# Tuning a minibinder against a Sodalis flagellar protein

The binder covers a surface of β-strands and adjoining loops on a flagellar protein from Sodalis, where nonpolar side chains lie among polar and charged ones. Every structure and outcome here comes from a prediction model, and binding has not been measured.

Target: MGLQRRAPGPMWWLMGLLAIAPAARAADGAWQGNGTQLILSQRGSSVAGPALRPHNLLPAGAVVTSIAWHIESERPLPSGVRLALCLGERCFFPDGLAGRNLALAGHPAGNPATLRLKWPGRGAVVPPVRLLRYWVLINYRSPGSRAAPGDAAR

Starting minibinder, 71 residues: MTYKEAKEFLKEVYDNLSSNMSEKEAKELQDFLDSFLKKMYKDEDDDDISNFDFFKEFFKSLEKFLEELKQ

The predicted pose of the binder on its target:
């Protein structure tokens, strides 16, 4: 019951909770994307999904605060398979098919997000590793002309 | 994923998504997230749902919610 913010409810004030910059907070926001099927059939090669992009223009200077993800795999990933989630050229390596972390905090939030998959070694992957769908949520803040962050409520 | 961790994550989601919403939409988001939390955790003392199960349900539910908001 702690997720009330829209009304002037006291709970949200205690925890203290864009393009149209709200002056009292950094322009906090999030964007979401999802991809479909990604198949790894050869060891040693890397495969990547399509670049996921925000649907709306992000505020200038928006930087990541955290990234959450969920990946639907057709089967459990064999040990040794490596996932990478990249925002532009910066990547982190999820340690499971779902989670949240802050590894890319501070990097540009509007860069395209891609999921990559690799299994080092040689030879065919039989049966292939097949990711059926995946989702990412990019949480971000945009410091206004004056940074407001660490602060307000958070 | 404990109840406390889930609550903290969902508060972050609310804070970030509601910043670009009307009062009505933010209220609907809050109700959605409250209902989602109660669905996933039947008792606040329930300690653990796997990250996989939590985020699977979260992303599927969020996608549906956001699609319905456009209507």
């Amino acid at each position: 019951m702690g997720l009330q913010r829209r009304a002037p409810g006291p709970m949200w004030w205690l925890m203290g909770l864009l393009a149209i910059a709200p002056a009292a907070r950094a322009a906090d926001g999030a964007w979401q994307g999802n991809g479909t099927q990604l198949i790894l059939s050869q060891r040693g090669s890397s495969v990547a999904g399509p670049a996921l992009r925000p649907h709306n223009l992000l505020p200038a200077g928006a930087v990541v605060t955290s990234i959450a993800w969920h990946i639907e795999s057709e089967r459990p990933l064999p040990s040794g398979v490596r996932l990478a989630l990249c925002l532009g050229e910066r990547c982190f390596f999820p340690d499971g098919l779902a989670g949240r972390n802050l590894a890319l905090a501070g990097h540009p939030a509007g860069n395209p997000a891609t999921l990559r998959l690799k299994w080092p070694g040689r030879g065919a992957v039989v049966p292939p590793v097949r990711l059926l769908r995946y989702w990412v949520l990019i949480n971000y803040r945009s410091p206004g002309s004056r940074a407001a962050p660490g602060d307000a409520a958070r | 994923m404990t109840y406390k961790e889930a609550k903290e994550f969902l508060k972050e989601v609310y804070d970030n998504l509601s910043s670009n919403m009307s009062e009505k939409e933010a209220k609907e988001l809050q109700d959605f997230l409250d209902s989602f939390l109660k669905k996933m955790y039947k008792d606040e003392d329930d300690d653990d749902i796997s990250n996989f199960d939590f985020f699977k349900e979260f992303f599927k539910s969020l996608e549906k919610f956001l699609e319905e908001l456009k209507q």

Binder helix 1 meets target D28, G29, A30, R100 and N139, while helix 3 covers the area around target A68, H70 and W135. Each design adds binder mutations to the best sequence so far, called the working design.

## N16R and F59W

How do two larger side chains fare? They are predicted to impair binding. Binder N16 hydrogen-bonds to target N139, and F59 nestles among target A68, W69, H70, W135, V136 and L137. Extra bulk may crowd either site, but the model cannot place this variant reliably.

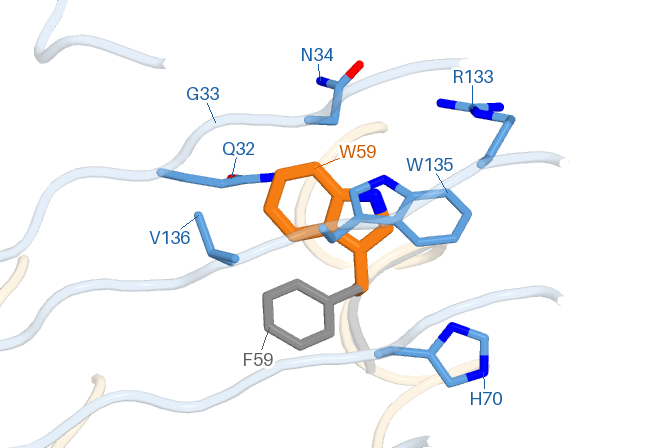
F59W is overlaid on the earlier pose, with the old side chain gray, the new one orange and target residues, including H70 and W135, blue. These views use one predicted model apiece and draw its polar contacts as dashes; the description keeps to bonds found in a majority of the models.

## F9L and D15P

What do leucine and proline do in helix 1? The design ranks worse. Binder F9 rests against target A68 and R100, whereas D15 has no lasting contact. The new pose is uncertain; losing the ring or distorting the helix with proline could be responsible.

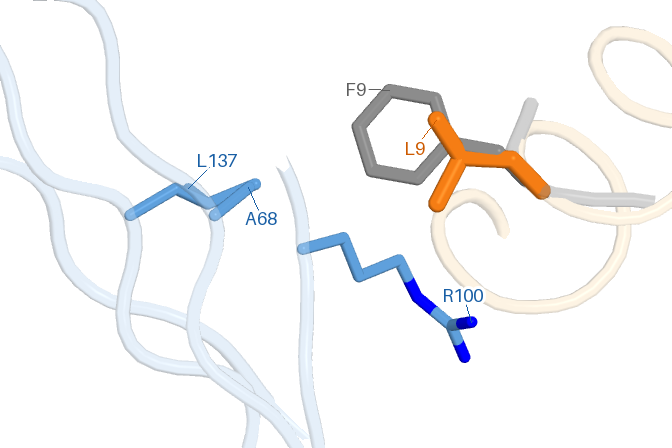
F9L is overlaid on the earlier pose beside target A68, R100 and L137.

## F59I and E63D

What if two helix 3 side chains shrink? The calculation disfavors the pair. Binder E63 originally forms a salt bridge with target R133 and a hydrogen bond with W135. Aspartate may fall short, and isoleucine may underfill the F59 site, though no dependable pose confirms either.

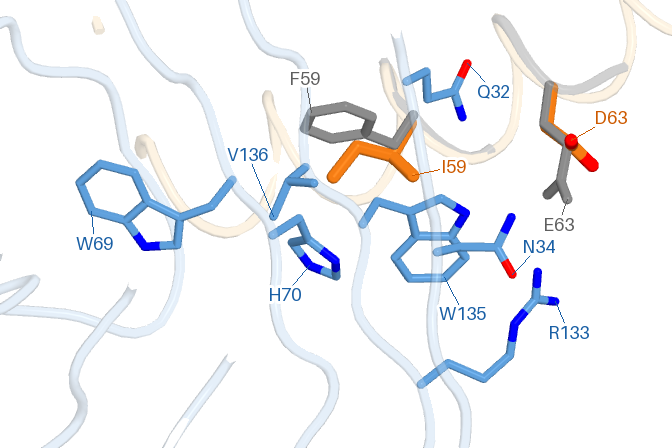
F59I and E63D are overlaid on the earlier pose near target H70, R133 and W135.

## F9Y and F55Q

Do more polar residues suit these positions? By the model, this design is less likely to bind. Binder F55 lies against target A68, A98, G99 and R100, a patch it partly shares with F9. Burying polar groups there may be costly, although the variant's placement is unresolved.

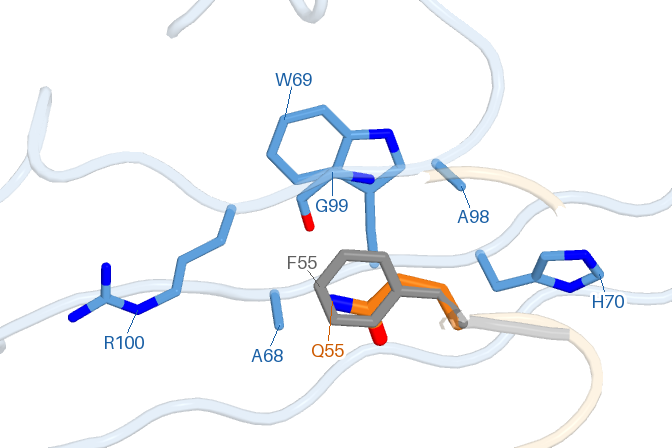
F55Q is overlaid on the earlier pose by target A68, A98, G99 and R100.

## D15L and K24Q

Does removing two charges matter? The ranking stays about the same. The pose shifts, but neither position, in helices 1 and 2, holds a target contact before or after. The starting sequence remains the working design.

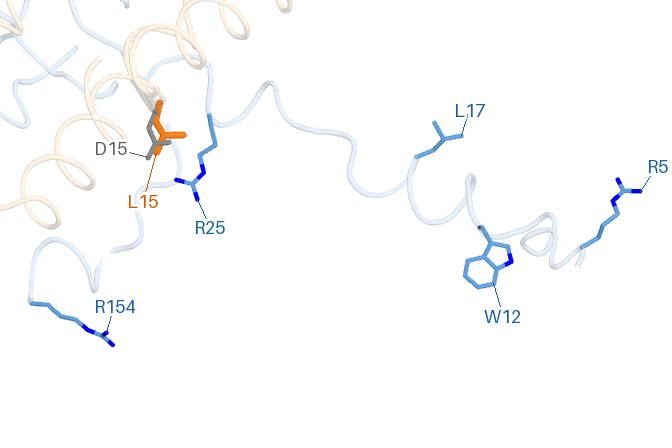
D15L is shown with target W12, L17 and R25.

## L17V and K56N

What follows from shortening these side chains? The modelled interaction gets weaker. Binder L17 touches target A30, and binder K56 lies against target H70. Shorter replacements might not reach those partners, but their positions are uncertain.

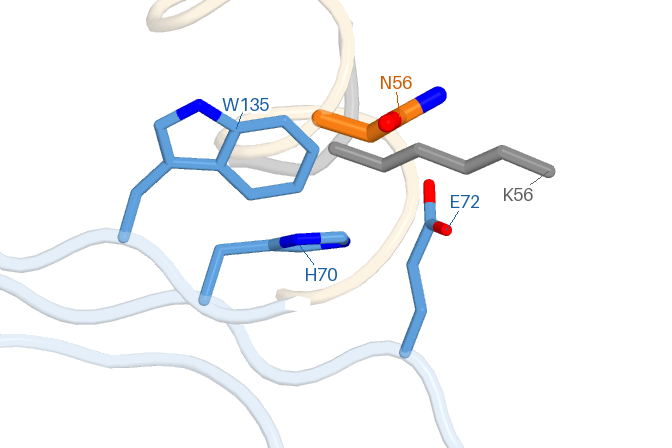
K56N appears near target H70, E72 and W135.

## D15N and F52Y

How do a new amide and a new hydroxyl fare? The pair ranks far better and gives the new working design. In helix 3, F52 contacts target H70, L97 and A98; Y52 keeps H70 and L97 as the pose shifts. Binder position 15 still lacks a stable partner. Tyrosine may suit a partly polar site while preserving the ring, but the contacts do not explain the gain.

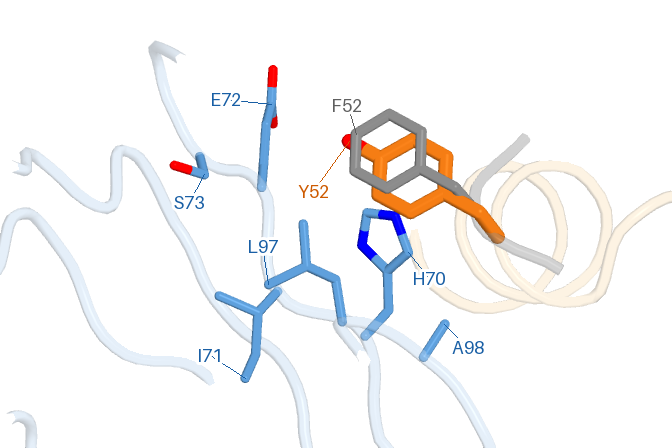
F52Y is shown beside target H70, L97 and A98.

## D34H and F59I

What happens when isoleucine at 59 accompanies a helix 2 mutation? Binding is predicted to be greatly impaired. Binder D34 has no persistent target contact, whereas F59 sits between target H70 and W135 and their neighbors. Losing the flat ring is the likelier cause, though the new arrangement is unreliable.

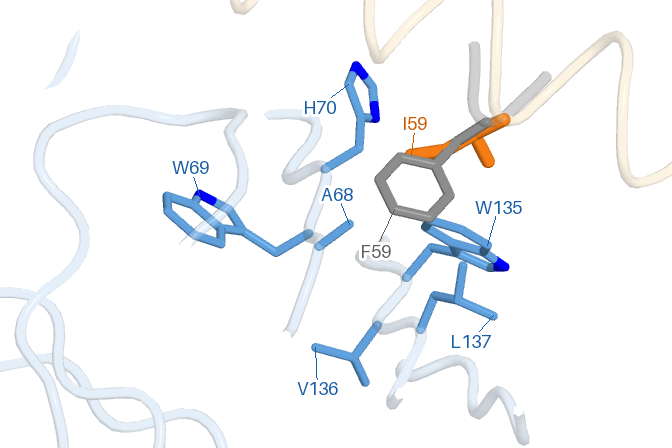
F59I appears among target A68, H70, W135 and L137.

## N15D and D53E

What comes of restoring one aspartate and lengthening another? The design ranks worse. Neither position engages the target steadily in either design, so contacts offer no explanation. A neutral residue at 15 may have contributed to the earlier gain, but D53E confounds the comparison.

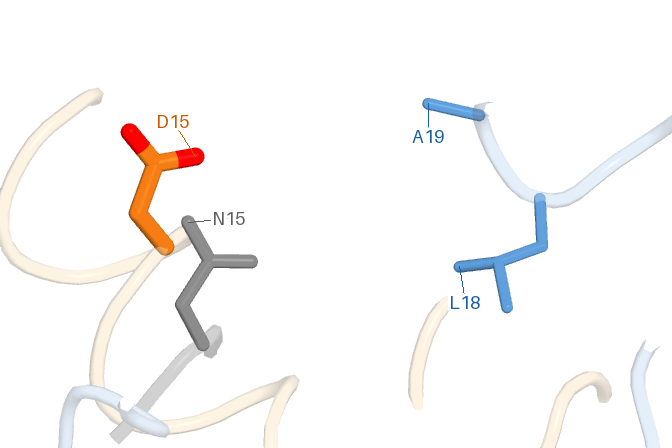
N15D is shown with target L18 and A19.

## L17K and Q30K

How does the calculation treat two added lysines? It favors them, and both join the working design. Binder K17 keeps leucine's contact with target A30 and adds hydrogen bonds to that residue's backbone and to target Q32. A long carbon chain with a polar tip plausibly suits this spot. Binder position 30 has no regular partner before or after, while binder F55 gains contact with target A68.

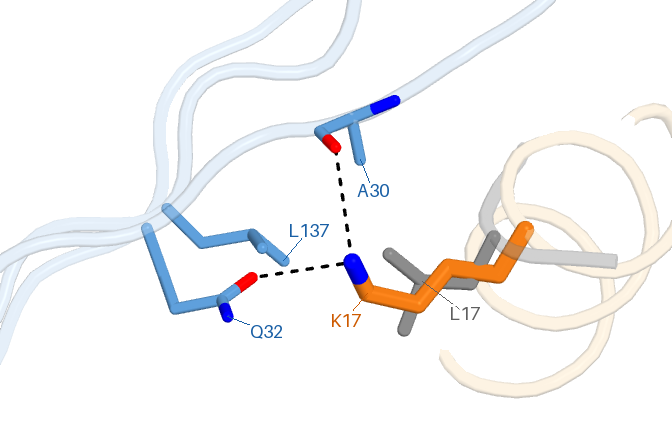
L17K appears beside target A30, Q32 and L137.

## S19N and F59I

How does F59I fare alongside asparagine at 19? The modelled interaction gets much weaker. Binder S19 hydrogen-bonds to the backbone of target D28, a link that a longer side chain could upset. No trustworthy pose emerges, but a further setback with F59I suggests that isoleucine replaces the ring poorly.

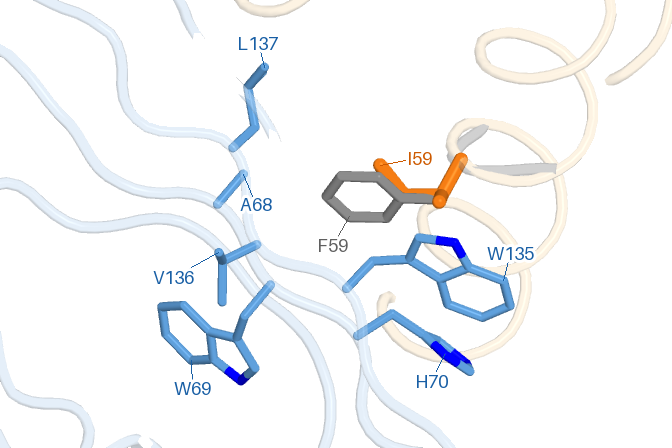
F59I is overlaid on the earlier pose among target W69, H70 and W135.

## Y14R and F58Y

What if these aromatic positions become more polar? The calculation strongly disfavors the result. Binder Y14 has no lasting target contact, while F58 leans on target L137. A hydroxyl may sit badly against that leucine, or arginine may disturb the binder's fold; the pose is too uncertain to tell.

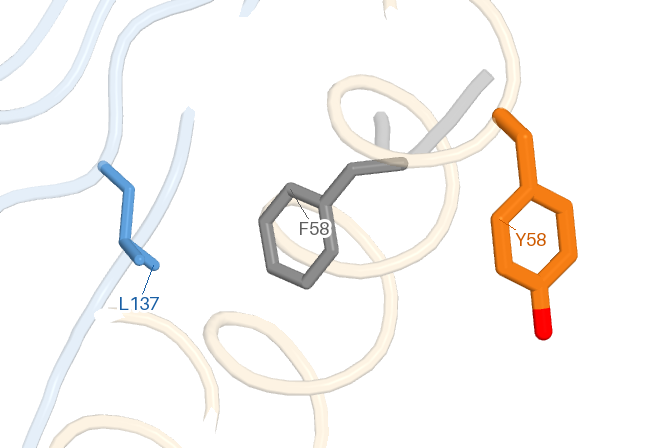
F58Y is overlaid on the earlier pose next to target L137.

## N16T and F59Y

Can threonine and tyrosine stand in here? The design ranks far worse. Binder N16 touches target D28 and G29 and hydrogen-bonds to N139, which threonine may not reach. Tyrosine keeps the ring at 59 but could bury a hydroxyl in a largely nonpolar site. Without a credible pose, both remain inferences.

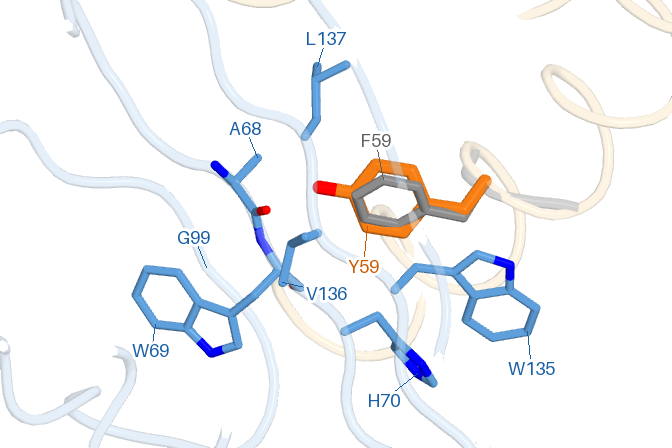
F59Y is overlaid on the earlier pose near target A68, H70 and W135.

## Y52S and K56S

What do two serines do in helix 3? The model makes binding far less likely. Binder Y52 and K56 both lie against target H70; Y52 also touches target L97 and has a backbone hydrogen bond with H70. Serines probably leave this surface uncovered, though the variant cannot be placed with confidence.

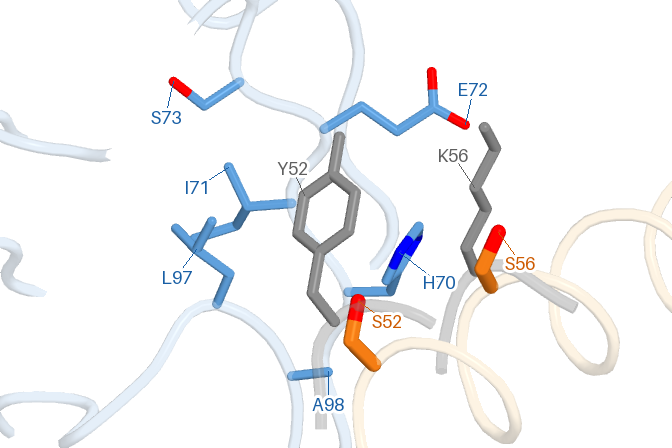
Y52S and K56S appear with target H70, E72 and L97.

## N20Q and F55Y

What about a longer amide and another tyrosine? They are predicted to improve binding, and both are kept. Binder N20 only grazes target D28, whereas Q20 hydrogen-bonds to target Y140 and the A30 backbone, perhaps through its extra reach. Binder Y55 retains target H70, A98 and G99 but loses A68. Neither mutation can be credited alone.

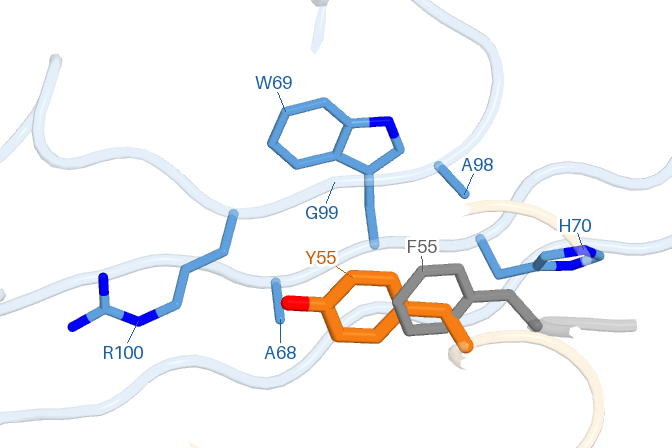
F55Y is shown beside target H70, A98 and G99.

## K11Q and N16G

How do glutamine and glycine fare in helix 1? The design ranks worse and is set aside. Binder position 11 has no steady partner either way. G16 loses asparagine's hydrogen bond to target N139 and only brushes the surface. That loss, or glycine's tendency to loosen helices, may explain the result.

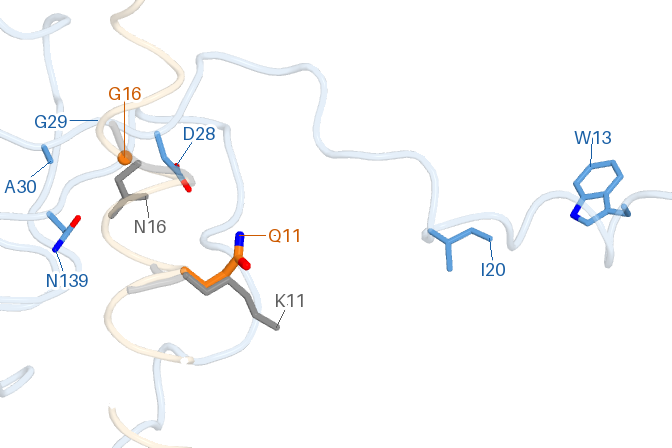
N16G and K11Q appear with target D28, G29, A30 and N139.

## What this target wants from a binder

The best design carries D15N, L17K, N20Q, Q30K, F52Y and F55Y. It ranks far better than the start, and its interface is confidently predicted.

Final sequence: MTYKEAKEFLKEVYNNKSSQMSEKEAKELKDFLDSFLKKMYKDEDDDDISNYDFYKEFFKSLEKFLEELKQ

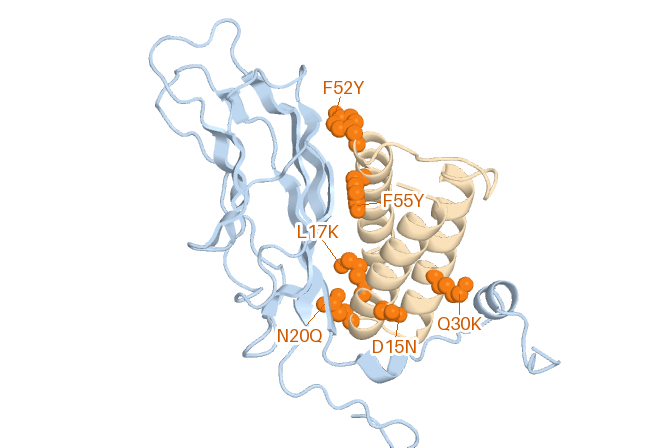
The final complex shows the target in pale blue, the binder in pale orange and the mutated side chains as orange spheres.

The predictions favor an aromatic face on helix 3. Binder F59 fills the site around target A68, H70 and W135, and binder F58 covers target L137. Tyrosines at 52 and 55 and a long side chain at 56 gather around target H70.

On helix 1, they favor F9 near target A68 and R100, followed by polar side chains that reach partners. Binder E12 forms a salt bridge with target R100. Hydrogen bonds join binder N16 to target N139, K17 to target Q32, S19 to the target D28 backbone, and Q20 to target Y140 and the A30 backbone.

The calculation disfavors designs that replace F59 with isoleucine, tyrosine or tryptophan, replace N16, shorten residues 52 or 56, drop the ring at 55, or add a hydroxyl at 58. Because all mutations come in pairs, these preferences are inferences, best supported at the repeatedly varied binder positions 59 and 16.